# Tuning an antibody against an HNH endonuclease

The starting design is an antibody Fv set against an HNH endonuclease from Bacillales. Residues are numbered sequentially along each chain, not by an antibody scheme.

Target: MPRKALKKCNVMSCPELTSDTYCEQHREEKDLERKENHREYKRERKDKKEQAFYNSSEWIRLRDWKRSKSPLCEHCLKQGKLTPVDVVDHIEEIKDNPSRSLDPSNLMSLCHRHHNKKTARVKKEREQNKK

Starting design: VH: QVQLVQSGAEVKKPGSSVKVSCKASGGRFSRSEFSWVRQAPGQGLEWMGGIILMFDTENYAQKFQGRVTITADESTSTAYMELSSLRSEDTAVYYCARGDLGLHPLGFQYWGRGTLVTVSS VL: DIQMTQSPSTLSASVGDRVTITCRASEGISNYLAWYQQKPGKAPKLLIYKAPSLQSGVPSRFSGSRSGTEFTLTISSLQPDDFATYYCQQHPRYPVTFGGGTKVEIK

Predicted complex (target, then binder):
């Protein structure tokens, strides 16, 4: 078979000739761009699915049940204080274990103060334990 | 009511790939955890990986990481497991298993009948 | 990974015997342990989930218990239908892991 005709790399201002759409260097660069774009798309899709979960009827029923069963901030109660619940939060976050998302024993009733502390602590630990 | 129907037995050569299907009927497909569990002749149960459709999240046993791909198609209510670079020790019965996230969390109430995959030269 | 150590590997028993099978987790798993029964050529069948919860349709002679990281499946009076292999399974952590199995044989 005859060799493919050489043509200019499809990147603007690139002088290289190639038998493909891009020269070797620009093919590598385009491959890296595709991989990064794919990673971002998957992250955004997972974030949207998590947001939809919190709007689901299954979550709302479970959250409301937890508030009725544990109407006080559990951390405040351990400190001998009676503080009403503000937020029902996951003990183990969905990102870490999605199979426990609807597990009643994976829920904790928190006031805003303790919820904000937990959020900050989990974020710090996640950055330290990167895998 | 809830049923899992798996694809039929397969005979494969070393180095090839196999893709086993598991069609679900009944229940809520999108609110399930599907797992793939294999059993070599005379051996115990071995979890390979699973998928939770609600969060589009897959998990794999380290042993199979890089060789196994688990997917699902909501439009056909079918889960799939593909195992590549087959070896003779991959000869086993492959089960799909289904658990409901809301009713029986962390247990698998429903199992397919299994798909025998034989890997031989 | 959480290792599930199941014992004994084989158990010989007679109809009517009380049978006890043990499973130990290498880490804390709360009560997130399931028990399965498997007969030759058949898929596993869920007996107990989130120990000690009995799955619907399972005879009351089956029970599960927990002490710390040690879990026990008990068959109070063994029946002919109970000769099978039994597996424990943990799932609060990935990867999901099974015990090695206990084959209950007729004596």
């Amino acid at each position: 078979m005859p060799r493919k005709a050489l043509k200019k790399c499809n990147v603007m201002s690139c002088p290289e000739l190639t038998s493909d759409t891009y020269c070797e260097q620009h093919r590598e660069e385009k491959d890296l761009e595709r991989k990064e774009n794919h990673r971002e798309y998957k992250r955004e899709r997972k974030d949207k699915k998590e947001q939809a979960f919190y709007n689901s009827s299954e979550w709302i029923r479970l959250r409301d049940w937890k508030r009725s069963k544990s109407p006080l901030c559990e951390h405040c109660l351990k400190q001998g204080k009676l503080t009403p619940v503000d937020v029902v939060d996951h003990i183990e976050e969905i990102k870490d274990n999605p199979s426990r998302s609807l597990d009643p024993s994976n829920l904790m009733s928190l006031c805003h103060r303790h919820h904000n502390k937990k959020t900050a602590r989990v974020k710090k630990e996640r950055e330290q334990n990167k895998k | 009511q809830v049923q899992l129907v798996q694809s039929g037995a397969e005979v494969k050569k070393p180095g090839s790939s196999v893709k086993v299907s598991c069609k679900a009927s009944g229940g809520r497909f999108s609110r399930s955890e599907f797992s793939w569990v294999r059993q070599a002749p005379g051996q115990g149960l071995e979890w390979m990986g699973g998928i939770i459709l609600m969060f589009d999240t897959e998990n794999y046993a380290q042993k199979f990481q890089g060789r196994v791909t688990i997917t699902a198609d909501e439009s056909t209510s079918t889960a799939y497991m593909e195992l590549s670079s087959l070896r003779s020790e991959d000869t086993a019965v492959y089960y799909c298993a289904r658990g409901d996230l809301g009713l029986h969390p962390l247990g698998f109430q429903y199992w397919g009948r299994g798909t025998l995959v034989t890997v031989s030269s | 990974d959480i290792q599930m150590t199941q014992s004994p590997s084989t158990l010989s028993a007679s109809v009517g015997d009380r049978v006890t099978i043990t499973c130990r987790a290498s880490e804390g798993i709360s009560n997130y342990l399931a028990w399965y029964q498997q007969k030759p050529g058949k898929a596993p069948k869920l007996l107990i989930y989130k120990a000690p919860s009995l799955q619907s349709g399972v005879p009351s002679r089956f029970s599960g218990s927990r002490s710390g990281t040690e879990f026990t499946l008990t068959i109070s009076s063994l029946q002919p239908d109970d000769f099978a292999t039994y597996y424990c399974q943990q799932h609060p952590r990935y990867p999901v892991t099974f015990g090695g199995g206990t084959k209950v044989e007729i004596k």

Heavy-chain CDR-H2 rests on a largely nonpolar patch, where its Phe55 meets target Phe53, Ile94, Pro98 and Ser101. Nearby, heavy-chain Asp56 forms a salt bridge with target Arg45. CDR-H3 and the light chain reach the target loop around Asn97 to Ser105.

Every structure here is model-generated, and the effects on binding are predicted from those structures, not measured.

## 1. What do heavy-chain I52L, L53P and T57Y do alongside light-chain Y94N?

Predicted affinity is higher, and all four carry forward. Heavy-chain Leu52 and Tyr57 keep their predecessors' packing on target Pro98, Pro53 still grazes target Lys49, and light-chain Asn94 makes no steady contact. Elsewhere, heavy-chain Glu33 gains a hydrogen bond to target Ser99 and Leu101 reaches target Leu102. The loops may seat better, but no single substitution can be credited.

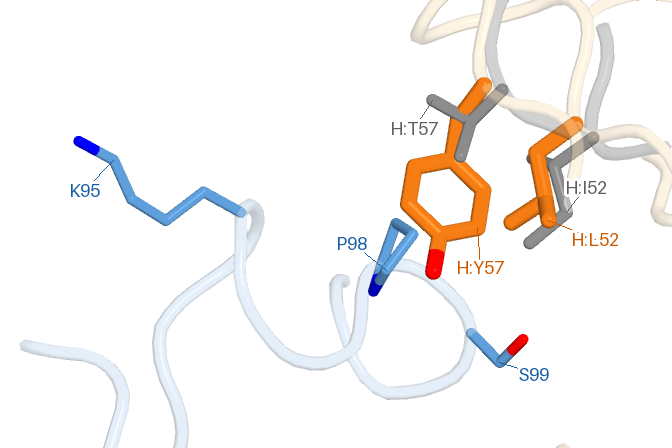
Heavy-chain I52L and T57Y near target Lys95, Pro98 and Ser99, with old side chains gray, new ones orange and target residues blue. Throughout, dashed lines are the polar contacts of just the one model drawn; the description keeps to bonds found in a majority of the models.

## 2. How do heavy-chain P53A, G102H and P105S fare with light-chain P92L?

Predicted affinity comes out lower. The original residues make only glancing contacts, and the variant has no reliable pose to inspect. Replacing three prolines and a glycine could disturb the loop shapes.

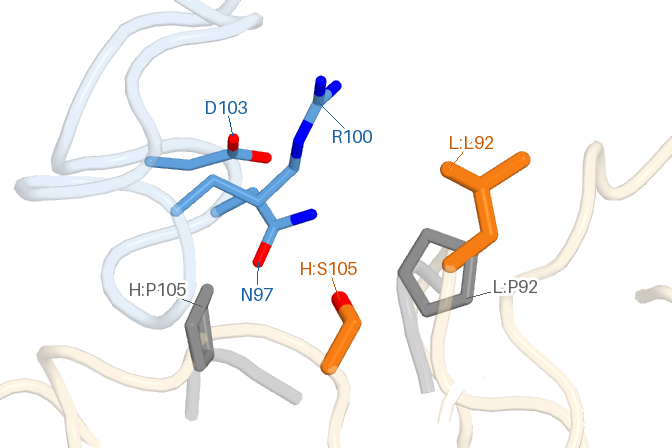
Light-chain P92L and heavy-chain P105S near target Asn97, Arg100 and Asp103.

## 3. What happens with heavy-chain D56R and L101R?

This pair has much lower predicted affinity, and the model cannot place it confidently. Asp56 normally pairs with target Arg45 beside Lys49, so arginine there may be repelled. The other arginine replaces a leucine that fits against target Ser99 and Leu102.

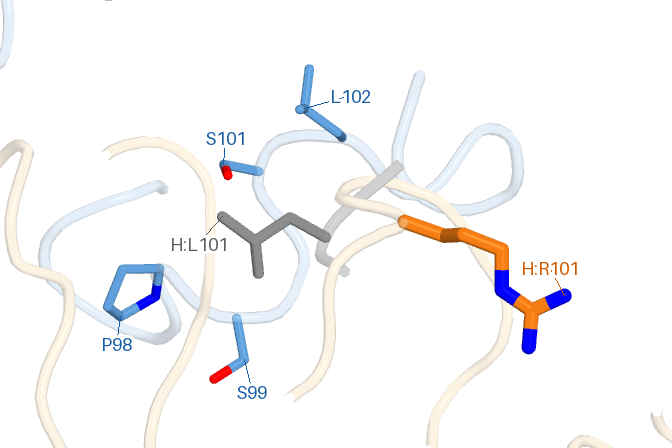
Heavy-chain L101R, laid onto the earlier pose, beside target Pro98, Ser99, Ser101 and Leu102.

## 4. What about heavy-chain P53F and F55Y?

Predicted affinity is far lower, with no trustworthy pose. Phe55's snug pocket may not accommodate a hydroxyl, or a large ring replacing Pro53 may distort CDR-H2.

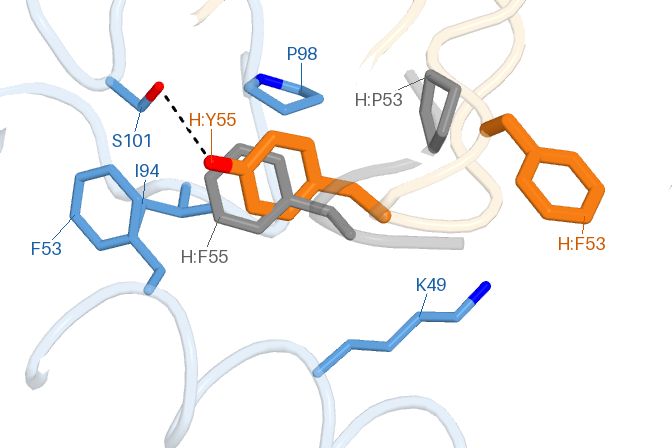
Heavy-chain F55Y and P53F with target Lys49, Phe53, Ile94, Pro98 and Ser101.

## 5. Where do heavy-chain R28E and D56I lead?

Predicted affinity is about the same, so neither is kept. Both positions lose salt bridges, and heavy-chain Glu28 now faces the like charge of target Glu58. However, Ile56 lies against target Arg45, Lys46 and Lys49, whose long side chains offer nonpolar surface, and heavy-chain Glu74 pairs with that Lys49. These gains may offset the losses.

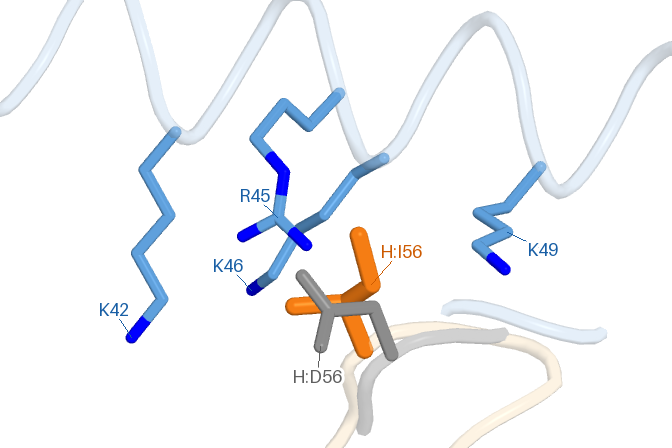
Heavy-chain D56I beside target Lys42, Arg45, Lys46 and Lys49.

## 6. How does heavy-chain G102K combine with light-chain P92L?

Together they give higher predicted affinity and join the best design so far. Light-chain Leu92 makes a backbone hydrogen bond to target Asn97, which the proline had been only brushing. Heavy-chain Lys102 approaches positively charged target Arg61, while heavy-chain Arg31 loses a similar encounter. The hydrogen bond may help, though the pair is not separated. P92L also appeared in variant 2, so a group's result is no verdict on each member.

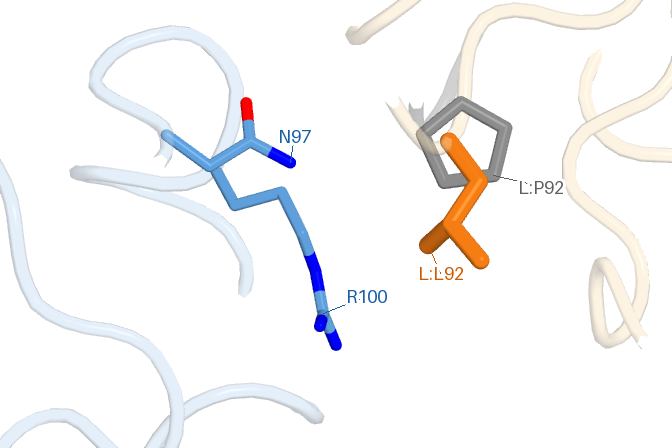
Light-chain P92L near target Asn97 and Arg100.

## 7. What comes of heavy-chain M54I and Y57T?

The result is lower predicted affinity. Met54 had packed against target Phe53 and Tyr57 against target Pro98, but their replacements only skim those residues. Shorter, branched side chains seem to lack the reach.

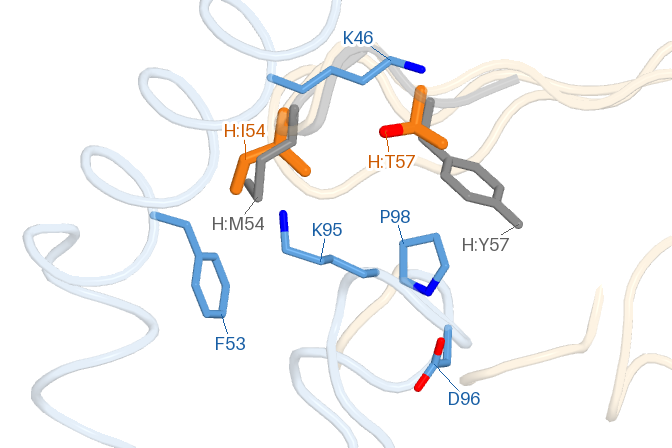
Heavy-chain M54I and Y57T with target Lys46, Phe53, Lys95, Asp96 and Pro98.

## 8. What if heavy-chain M54W accompanies light-chain L92W?

Predicted affinity hardly moves, and the pair is left behind. Heavy-chain Trp54 keeps target Phe53 and adds target Ser56 and Glu58. Light-chain Trp92 trades the hydrogen bond to target Asn97 for packing on Arg100. Heavy-chain Arg31 and Leu106 each lose a contact, so the bulk apparently redistributes contact without net benefit.

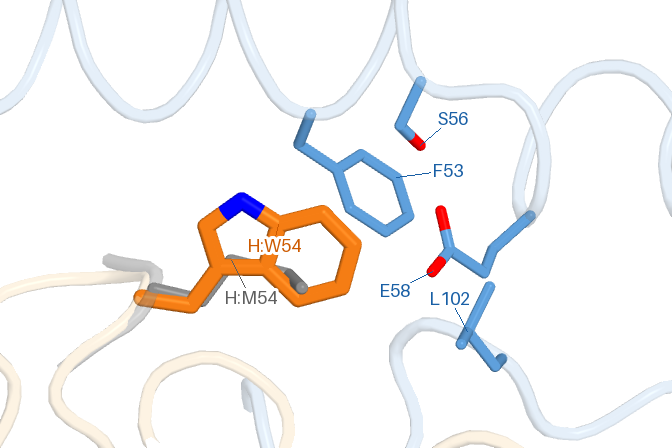
Heavy-chain M54W near target Phe53, Ser56, Glu58 and Leu102.

## 9. How do heavy-chain D56A and Y57F compare?

Their predicted affinity is much lower. Phe57 touches more of the target than tyrosine did, adding Lys49, Phe53 and Ile94. Heavy-chain Ala56 makes a backbone hydrogen bond to target Lys49 but gives up the Arg45 salt bridge. Unlike isoleucine, alanine offers little replacement packing, a plausible cost, though the lost tyrosine hydroxyl could also matter.

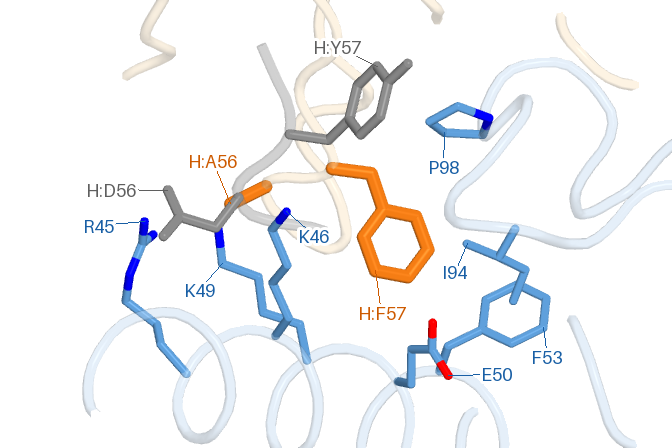
Heavy-chain Y57F and D56A with target Arg45, Lys46, Lys49, Glu50, Phe53, Ile94 and Pro98.

## 10. What follows from heavy-chain D100E and H104Q?

Predicted affinity is higher, and both are kept. Neither original residue holds a steady contact, and afterward only Gln104 grazes target Asp103. The changes lie elsewhere: heavy-chain Asp56 and Tyr57 pack against target Lys46, and Tyr57 hydrogen-bonds to target Glu50. Heavy-chain Arg28 loses its salt bridge and Glu33 its hydrogen bond. This suggests an indirect effect on how the antibody sits.

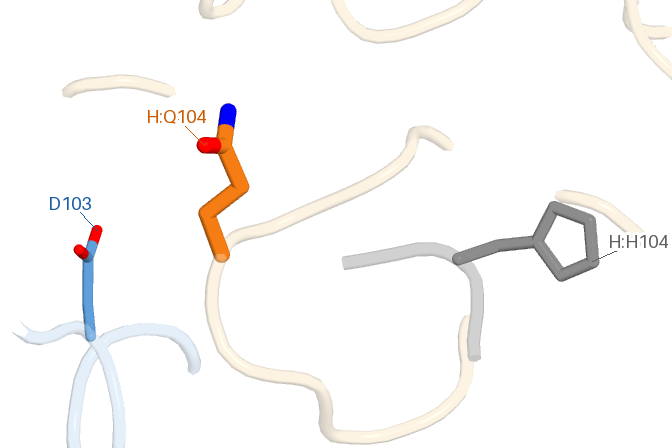
Heavy-chain H104Q near target Asp103, with the old binder laid onto the new pose.

## 11. What is the effect of heavy-chain Y57I and N59L?

They leave predicted affinity lower. Tyr57 had spanned target Lys46, Glu50, Ile94 and Lys95, while Asn59 hydrogen-bonded to the backbone of target Lys95 and Asp96. Both replacements settle on target Pro98, with Ile57 also retaining Ile94. Their nonpolar side chains cannot supply those hydrogen bonds, which likely contributes.

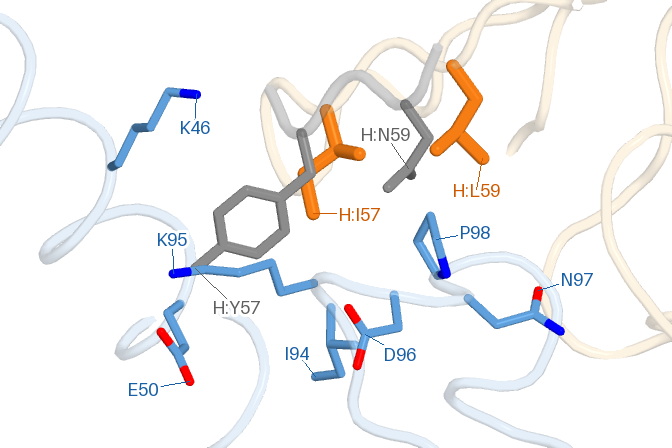
Heavy-chain Y57I and N59L near target Lys46, Glu50 and Ile94 through Pro98.

## 12. What do heavy-chain F55V and L101I bring?

Far lower affinity is predicted, and the pose is uncertain. Valine probably underfills Phe55's pocket, while isoleucine's earlier branch may fit poorly against target Ser99 and Leu102.

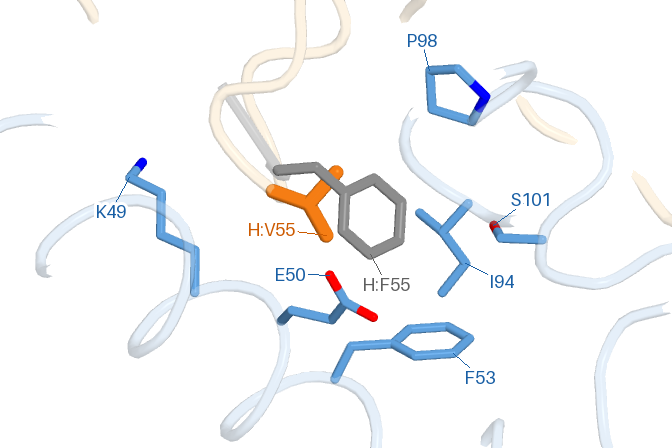
Heavy-chain F55V, laid onto the earlier pose, among target Lys49, Glu50, Phe53, Ile94, Pro98 and Ser101.

## 13. How do heavy-chain P53L and L103V play out?

Predicted affinity ends up much lower. Leu53 preserves the backbone hydrogen bond that Pro53 now makes to target Lys49. Heavy-chain Val103, though, touches target Pro104 in place of leucine's packing on Leu102 and backbone pairing with Asp103. Heavy-chain Tyr57 also loses its hydrogen bond to target Glu50, so both loops appear to shift.

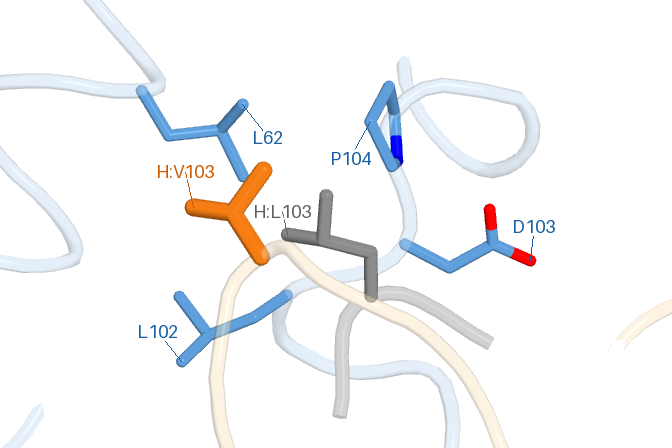
Heavy-chain L103V with target Leu62, Leu102, Asp103 and Pro104.

## 14. What about heavy-chain Q104H with light-chain N94L?

Here predicted affinity is far lower. Heavy-chain His104 loses glutamine's faint contact with target Asp103. Light-chain Leu94 cannot make the hydrogen bond that Asn94 now offers the backbone of target Asp96. Heavy-chain Tyr57 also leaves target Ile94 and Lys95, suggesting wider loosening.

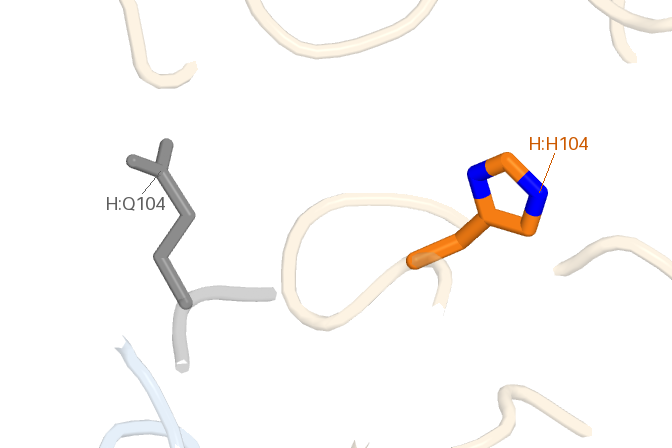
Heavy-chain Q104H, with the old binder laid onto the new pose and no target residue close enough to draw.

## 15. What happens when heavy-chain F55M, Y57P and L103Y meet light-chain R93Y?

The combination has much lower predicted affinity and no dependable pose. Light-chain Arg93 was only skimming target Glu92 and Asn97, but the other three original residues are well-packed anchors. Disturbing them together is the likelier cause.

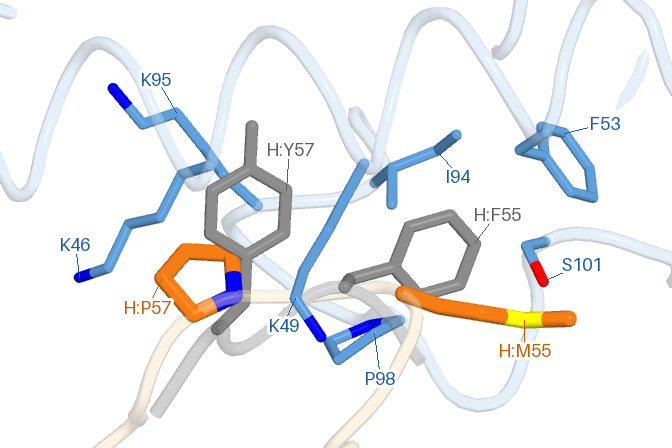
Heavy-chain F55M and Y57P, laid onto the earlier pose, near target Lys46, Lys49, Phe53, Ile94, Lys95, Pro98 and Ser101.

## What this target wants

Variant 10 is the best overall, with predicted affinity far higher than the start and a moderately confident interface. It carries heavy-chain I52L, L53P, T57Y, D100E, G102K and H104Q, plus light-chain P92L and Y94N.

Final design: VH: QVQLVQSGAEVKKPGSSVKVSCKASGGRFSRSEFSWVRQAPGQGLEWMGGILPMFDYENYAQKFQGRVTITADESTSTAYMELSSLRSEDTAVYYCARGELKLQPLGFQYWGRGTLVTVSS VL: DIQMTQSPSTLSASVGDRVTITCRASEGISNYLAWYQQKPGKAPKLLIYKAPSLQSGVPSRFSGSRSGTEFTLTISSLQPDDFATYYCQQHLRNPVTFGGGTKVEIK

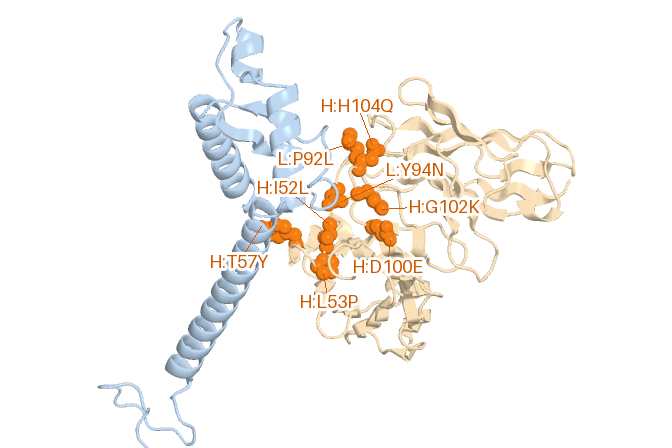
The final complex, with the target pale blue, the binder pale orange and changed side chains as orange spheres.

Substitutions always came in groups, so preferences at single positions are inferences. The predictions favor a nonpolar core: heavy-chain Phe55 in the pocket formed by target Phe53, Ile94 and Pro98, a long side chain at heavy-chain 54, and leucines at heavy-chain 101 and 103 against target Leu102.

Around that core, they favor hydrogen bonding from heavy-chain Tyr57 to target Glu50, and from heavy-chain Asn59 and light-chain Asn94 to the target backbone around Asp96. The basic helix bearing target Arg45, Lys46 and Lys49 suits heavy-chain Asp56, Glu58 and Glu74, although isoleucine appears tolerable at 56.

The changes to avoid, on these predictions, are replacing heavy-chain Phe55 or Pro53, putting arginine or alanine at heavy-chain 56, shortening the packing side chains, and swapping the hydrogen-bonding ones for hydrocarbons.